Designing an antibody against a Pythium insidiosum ABC transporter domain-containing protein

The target is an ABC transporter domain-containing protein from Pythium insidiosum, possibly a single domain of it: MLFSGTLRFNMDPFNEKNDAELWDVLKKVHLYDVVQRWGCGLEYEIAEKGENLSVGQRQLLCIARALIRESKLWRQ

The starting antibody Fv, numbered sequentially along each chain, is: VH: EVKLLESGPGLVQPSQTLSLTCTVSGFSLTDYAVSWVRQPPGKGLEWIAAIYGKGSKDYNSALKSRLSINRDTSKSQVFLKMNSLQTEDTAIYFCTRHGVLGAFSYWGPGTMVTVSS VL: DIQMTQSPPSLSASLGDKVTITCQASQDILKNLAWYQQKPGKAPRQLIRYAYKLELGTPSRFSGSGSGRDFSFSISNVASEDIASYYCLQAEPPYTFGAGTKLEIK

The two are predicted to dock like this:
Amino acid sequence: MLFSGTLRFNMDPFNEKNDAELWDVLKKVHLYDVVQRWGCGLEYEIAEKGENLSVGQRQLLCIARALIRESKLWRQ
Amino acid sequence: EVKLLESGPGLVQPSQTLSLTCTVSGFSLTDYAVSWVRQPPGKGLEWIAAIYGKGSKDYNSALKSRLSINRDTSKSQVFLKMNSLQTEDTAIYFCTRHGVLGAFSYWGPGTMVTVSS
Amino acid sequence: DIQMTQSPPSLSASLGDKVTITCQASQDILKNLAWYQQKPGKAPRQLIRYAYKLELGTPSRFSGSGSGRDFSFSISNVASEDIASYYCLQAEPPYTFGAGTKLEIK
Repeated sequence: MLFSGTLRFNMDPFNEKNDAELWDVLKKVHLYDVVQRWGCGLEYEIAEKGENLSVGQRQLLCIARALIRESKLWRQ
Repeated sequence: EVKLLESGPGLVQPSQTLSLTCTVSGFSLTDYAVSWVRQPPGKGLEWIAAIYGKGSKDYNSALKSRLSINRDTSKSQVFLKMNSLQTEDTAIYFCTRHGVLGAFSYWGPGTMVTVSS
Repeated sequence: DIQMTQSPPSLSASLGDKVTITCQASQDILKNLAWYQQKPGKAPRQLIRYAYKLELGTPSRFSGSGSGRDFSFSISNVASEDIASYYCLQAEPPYTFGAGTKLEIK
């Protein structure tokens, strides 16, 4: 589920990762080039339920959020 | 405050190379993309090229073989080079910063480039 | 590349009128469309992002709507300061502007 807010918030709602880590996750889910072309990177505006994104982009972004969550648990 | 300012040669001859500089302030080139857009006198707007925060580039398909966009992030400058100028390249050239939903949200005042013998 | 067909190329209106400008994309662009105002001798100014969202400072008499391929832009209660050219932009690279609409006041 995606929420109205920035891409940064949707990936990392508890603000636990730095920008380099967030961009690395975007590379892993094959969203790096797409997000770059949105023009403002992690500050890109996500509409409610991600309605401004394609279905595939929404799915990949949810995977990105899960990877960030798993990375935290691994380091702990 | 976001600002963009174009500078260029004003008058150039056909077949020469155009070099334009966009100097920006109020944001980092590593955070926001910058595009060039031109407008021939009395005509509409035409997007030319973009350079993105991580350094990727896109070009107008019809002009791509003659274009190069680059930047110096430490000097807050974006550069446009266009080879093999023709009179049809006469236009006002704008640089513009991308916004939070794509599109171009901040614009420079533009610089006029005249291609004439 | 995505082509944008903007109509009409010119408009003449009386003060207080409502005017509507349309843009049609050659393929589905969702709501990735922006609207710009350009006054003579000035840089373009973004009025609307994402088909319908007003930029900060855009008067509420301006509106946009549409999705997919068909988009509309309206000015209610046209005022003398609205004399300008108006452009749509499909906001996915490679970016494409509509041909523009020149608004004049009778």

All structures and binding effects here are computed predictions, not laboratory measurements.

Q: The starting design is the first template. Heavy-chain Y52 in CDR-H2 rests against target Q36 and R37, and heavy-chain L101 in CDR-H3 against target Y44 and E45. What does Y52→P/L101→D do?

A: Predicted affinity decreases, and no reliable pose emerges. Proline removes a broad ring and aspartate may repel target E45, so either could be responsible.

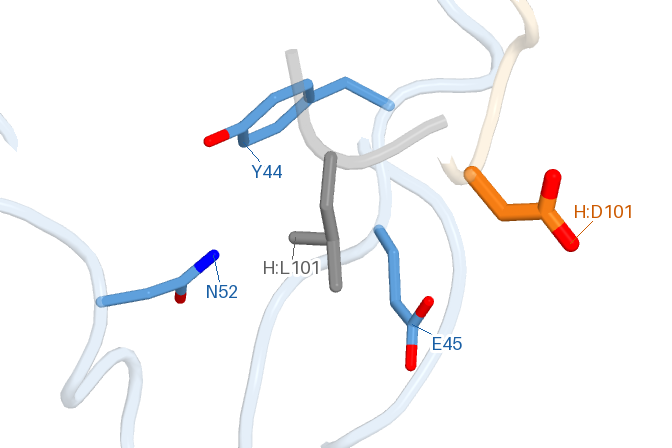
Heavy-chain L101→D is overlaid on the template's pose near target Y44, E45 and N52, with the old side chain gray, the new one orange and target residues blue. These views use one predicted model apiece and draw its polar contacts as dashes; the description keeps to bonds found in a majority of the models.

Q: What happens with heavy-chain Y52→E alone, replacing the ring that lies on target Q36 and R37?

A: The variant scores far below the template and cannot be placed with confidence. Glutamate could in principle pair with target R37, but aromatic packing on this helix seems to matter more.

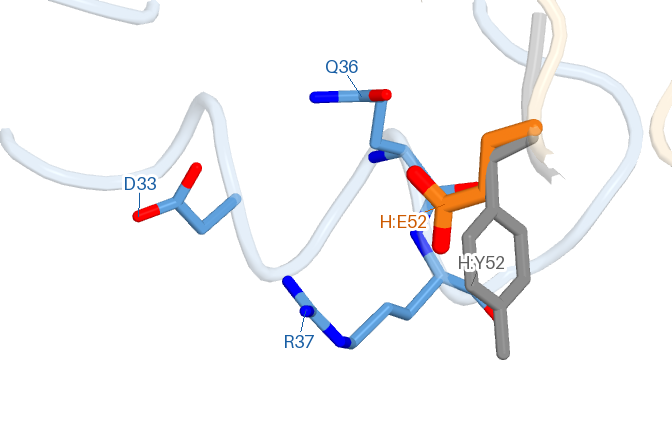
Heavy-chain Y52→E is overlaid on the template's pose beside target D33, Q36 and R37.

Q: Light-chain L30 in CDR-L1 only grazes target N52. How does heavy-chain Y52→Q/light-chain L30→F fare, again changing the contact with target Q36 and R37?

A: The modelled interaction gets much weaker, with no dependable pose. Losing the tyrosine may be enough to explain this, though the phenylalanine's effect cannot be separated.

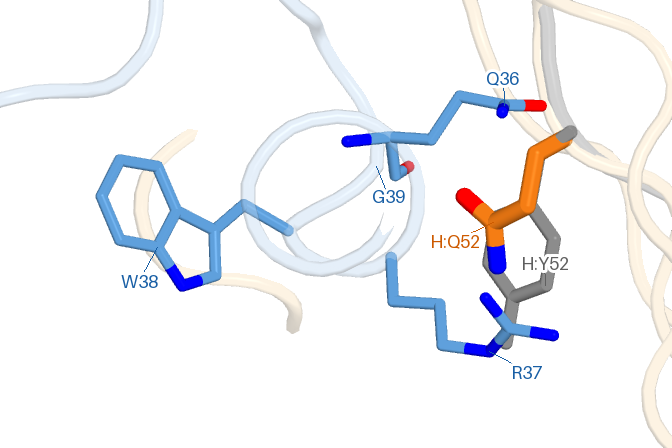
Heavy-chain Y52→Q is overlaid on the template's pose near target Q36, R37, W38 and G39.

Q: Heavy-chain G99 in CDR-H3 brushes target W38 and C40. What follows from G99→R?

A: This edit is expected to reduce affinity sharply, and the pose becomes uncertain. A long, charged side chain probably cannot be accommodated at this point in the loop.

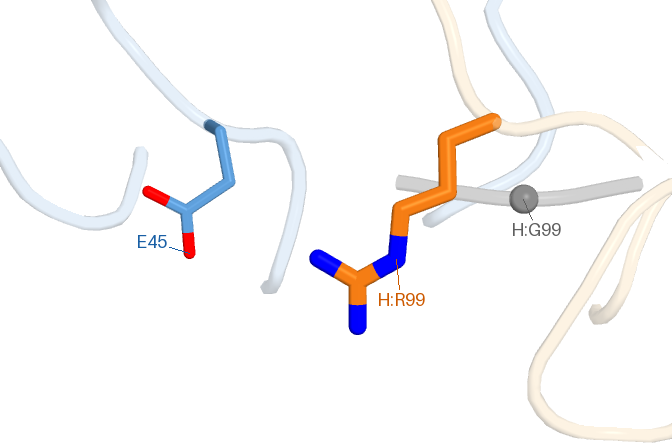
Heavy-chain G99→R is shown with target E45.

Q: Heavy-chain S56 in CDR-H2 hydrogen-bonds to target Q36 through both side chain and backbone, while heavy-chain L101 touches target Y44 and E45. What is the effect of S56→L/L101→Y?

A: Predicted affinity increases greatly, and this becomes the template. Heavy-chain L56 keeps the backbone bond and packs against target D33, Q36 and R37. Heavy-chain Y101 touches only target E45, which loses its salt bridges to light-chain R49 and K53. Leucine's wider coverage of the helix is a plausible source of the gain, but the edits are not tested separately.

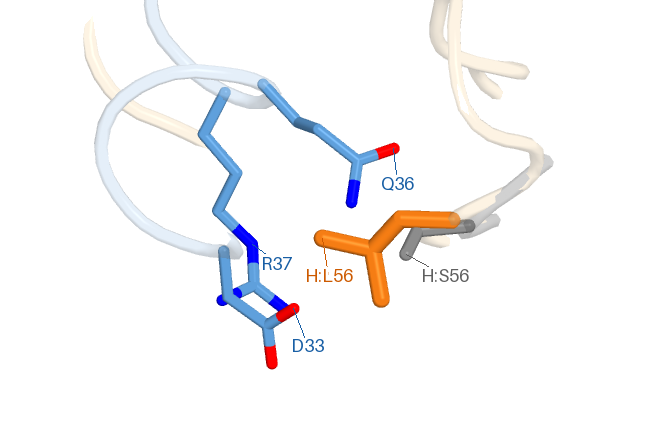
Heavy-chain S56→L is shown beside target D33, Q36 and R37.

Q: Light-chain L30 now skims target N52 and L53, and light-chain P93 in CDR-L3 sits against target R37. What about L30→W/P93→E?

A: The pair scores far below the template. Neither new residue holds a lasting target contact. Tryptophan may fit poorly, or losing proline may loosen the loop beside target R37.

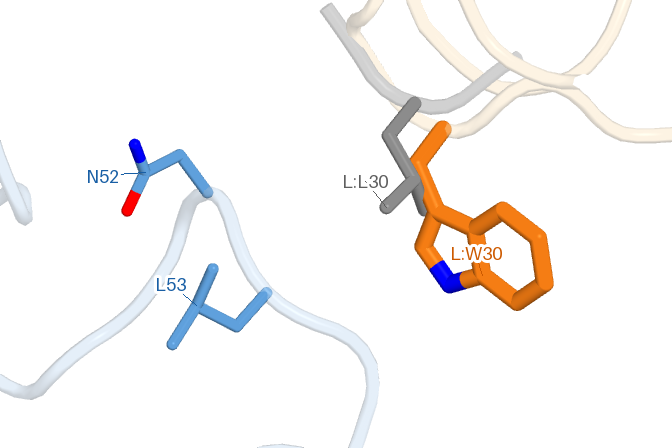
Light-chain L30→W is shown near target N52 and L53.

Q: Heavy-chain G53 in CDR-H2 has only a faint contact with target Q36. What does G53→I change?

A: The modelled interaction gets stronger, and the edit is carried forward. Isoleucine reaches target W23, probably burying hydrophobic surface that glycine leaves uncovered.

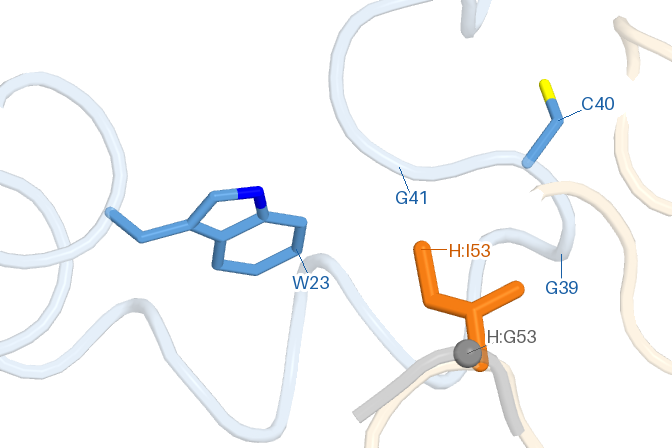
Heavy-chain G53→I is shown with target W23, G39, C40 and G41.

Q: Light-chain Y50 in CDR-L2 contacts target A47 and N52 and hydrogen-bonds to the latter's backbone. Heavy-chain Y52 still covers target Q36 and R37. How does heavy-chain Y52→V/light-chain Y50→F compare?

A: Predicted affinity decreases. Valine retains the contacts with target Q36 and R37, while phenylalanine adds target E45 but loses the hydrogen bond. Light-chain K31 now touches target E51, and light-chain N32 bonds to the target N52 backbone. However, heavy-chain K54 and G55 lose their backbone bonds to target Q36, and heavy-chain L56 leaves target D33. The looser hold on the helix may outweigh the additions.

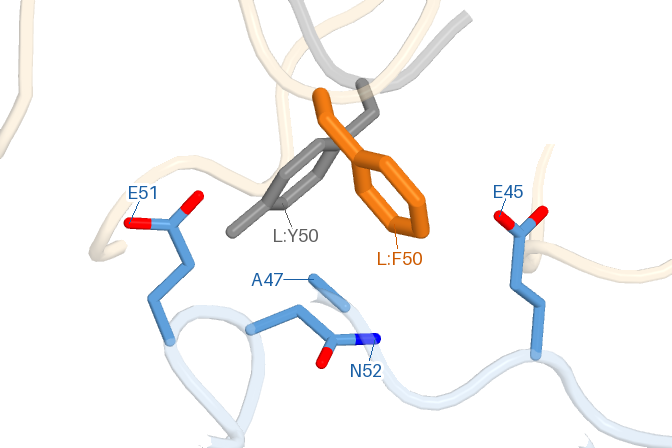
Light-chain Y50→F is shown among target E45, A47, E51 and N52.

Q: Heavy-chain L56 lies across target D33, Q36 and R37, with a backbone bond to Q36. What results from L56→E?

A: The edit is expected to reduce affinity greatly, leaving no trustworthy pose. Glutamate likely sacrifices nonpolar packing while bringing negative charge close to target D33.

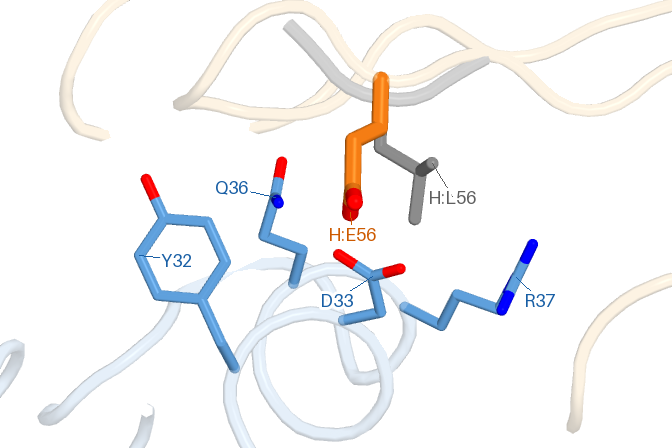
Heavy-chain L56→E is overlaid on the template's pose near target Y32, D33, Q36 and R37.

Q: Heavy-chain G99 lightly touches target W38 and C40. What does G99→S do?

A: Predicted affinity is essentially unchanged, so the template stays. Serine makes the same marginal contacts. Together with the arginine trial, this suggests that a small side chain fits but adds little.

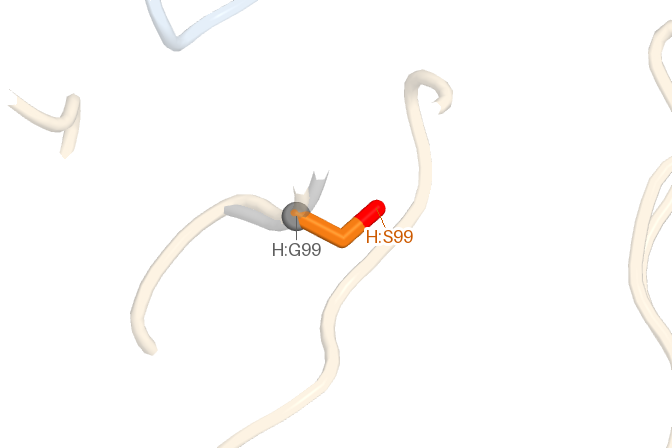
Heavy-chain G99→S is shown with no target residue near enough to draw.

Q: Heavy-chain Y101 rests on target E45, and light-chain Y95 in CDR-L3 hydrogen-bonds to the target R37 backbone. What comes of heavy-chain Y101→L/light-chain Y95→V?

A: The variant scores above the template and replaces it. The restored leucine still touches target E45, while valine has no persistent target contact. These contacts do not explain the gain, and neither edit can be credited alone.

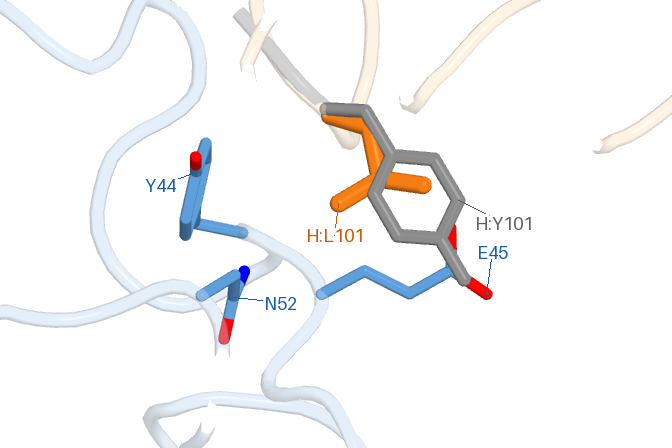
Heavy-chain Y101→L is shown near target Y44, E45 and N52.

Q: Heavy-chain K54 in CDR-H2 packs against target W23, Y32 and Q36, with a backbone bond to Q36. Heavy-chain V100 in CDR-H3 touches target C40 and bonds backbone to backbone with target E45. How does K54→E/V100→Y fare?

A: The modelled interaction gets far weaker. Both positions keep their contacts, and glutamate adds a hydrogen bond to target Y32, but light-chain Y50 loses touch with target A47. Such small changes hardly explain the drop. Charge reversal near target D33 or strain from the larger ring might contribute.

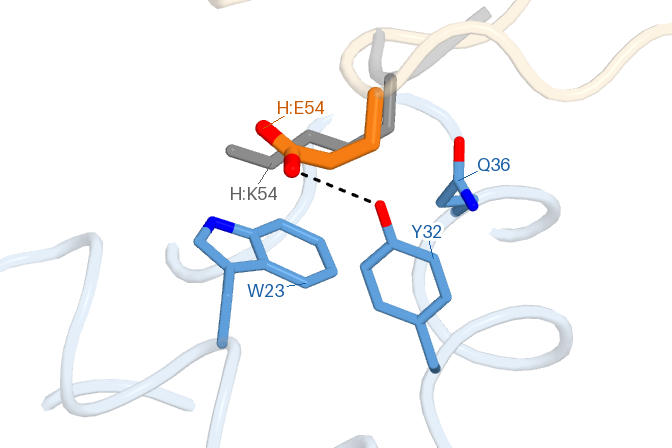
Heavy-chain K54→E is shown with target W23, Y32 and Q36.

Q: Heavy-chain Y52 and L56 both cover target Q36 and R37, and the leucine also reaches target D33. What is the effect of Y52→G/L56→F?

A: Predicted affinity decreases steeply. Glycine only grazes target Q36. Phenylalanine contacts target Q36 and R37, but without the D33 contact or the backbone bond, and heavy-chain D58 stops packing against target R37. A ring at position 56 apparently cannot stand in for the original pair.

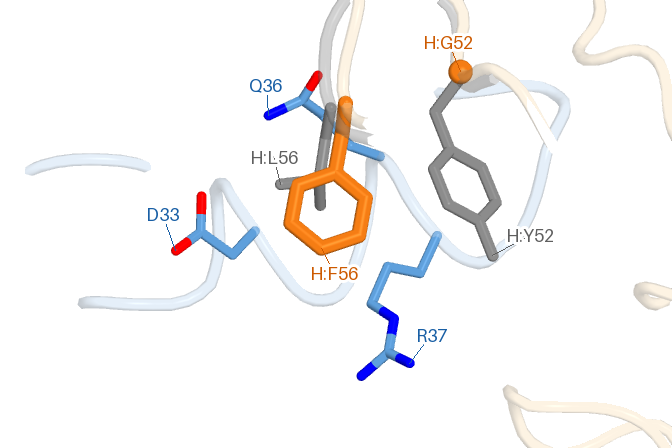
Heavy-chain Y52→G/L56→F is shown beside target D33, Q36 and R37.

Q: Heavy-chain Y52 meets target Q36 and R37, and heavy-chain I53 meets target W23. What happens with Y52→K/I53→L?

A: This variant scores far below the template, without a credible pose. Lysine removes the ring and may repel target R37, so the result says little about leucine at position 53.

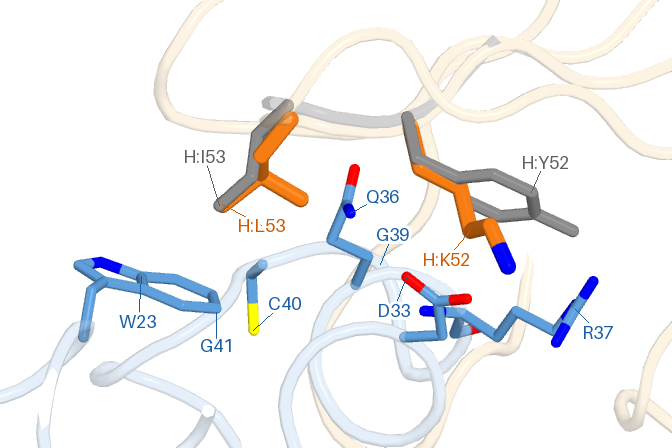
Heavy-chain Y52→K/I53→L is overlaid on the template's pose near target W23, D33, Q36, R37 and G39 to G41.

Q: What does heavy-chain I53→W do on its own, replacing the isoleucine against target W23?

A: It is expected to reduce affinity substantially. Tryptophan touches target W23, Q36, G39, C40 and G41 and hydrogen-bonds to the Q36 backbone. Yet heavy-chain K54 and G55 lose their backbone bonds to target Q36, and heavy-chain L56 loses target D33. The bulky ring probably pushes its neighbors off the helix.

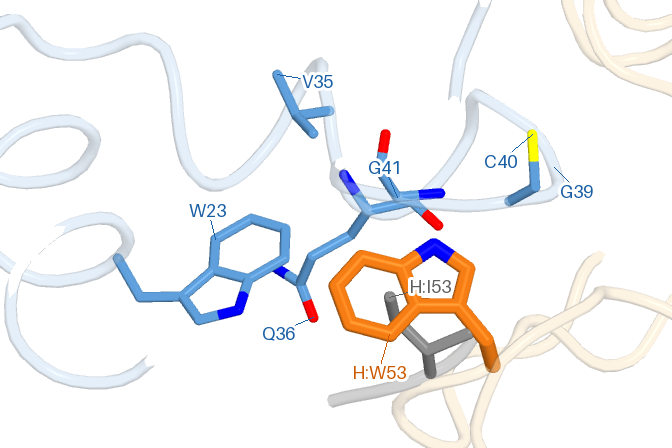
Heavy-chain I53→W is shown among target W23, V35, Q36, G39, C40 and G41.

The best design carries heavy-chain G53→I/S56→L and light-chain Y95→V, with heavy-chain position 101 back at leucine. It scores far above the start and has a confidently predicted interface: VH: EVKLLESGPGLVQPSQTLSLTCTVSGFSLTDYAVSWVRQPPGKGLEWIAAIYIKGLKDYNSALKSRLSINRDTSKSQVFLKMNSLQTEDTAIYFCTRHGVLGAFSYWGPGTMVTVSS VL: DIQMTQSPPSLSASLGDKVTITCQASQDILKNLAWYQQKPGKAPRQLIRYAYKLELGTPSRFSGSGSGRDFSFSISNVASEDIASYYCLQAEPPVTFGAGTKLEIK

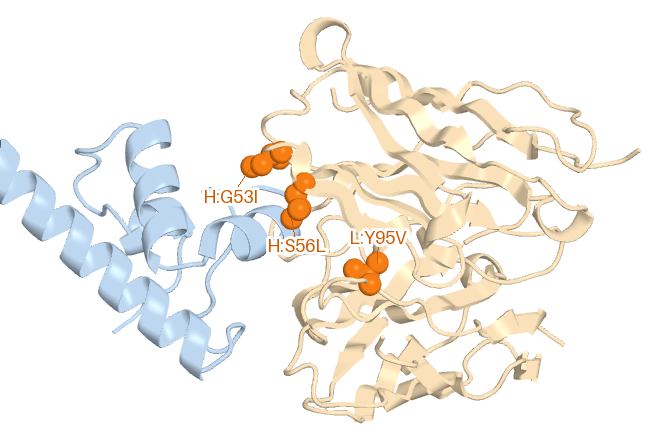
The final complex shows the target in pale blue and the binder in pale orange, with side chains that differ from the start as orange spheres.

The predictions favor a CDR-H2 seated closely on the target's helical residues W23, Y32, D33, Q36 and R37. On the heavy chain, that means aromatic Y52, medium-sized hydrophobic I53 and L56, backbone bonds from positions 54 to 56 to target Q36, and acidic D58 paired with target R37. Every variant lacking heavy-chain Y52 scores lower, although only glutamate is tested alone.

Along the target's loop, the best model sets heavy-chain Y32, A33, H98, V100 and L101 against G39, C40 and E45, with a small residue at heavy-chain position 99. Light-chain R49 pairs with target E45, light-chain Y50 and L30 flank target N52, and light-chain P93 meets target R37.

The predictions disfavor glutamate at heavy-chain positions 52 and 56, arginine at 99 and tryptophan at 53. Added contacts appear to be a poor trade when they loosen the backbone hydrogen bonds to target Q36.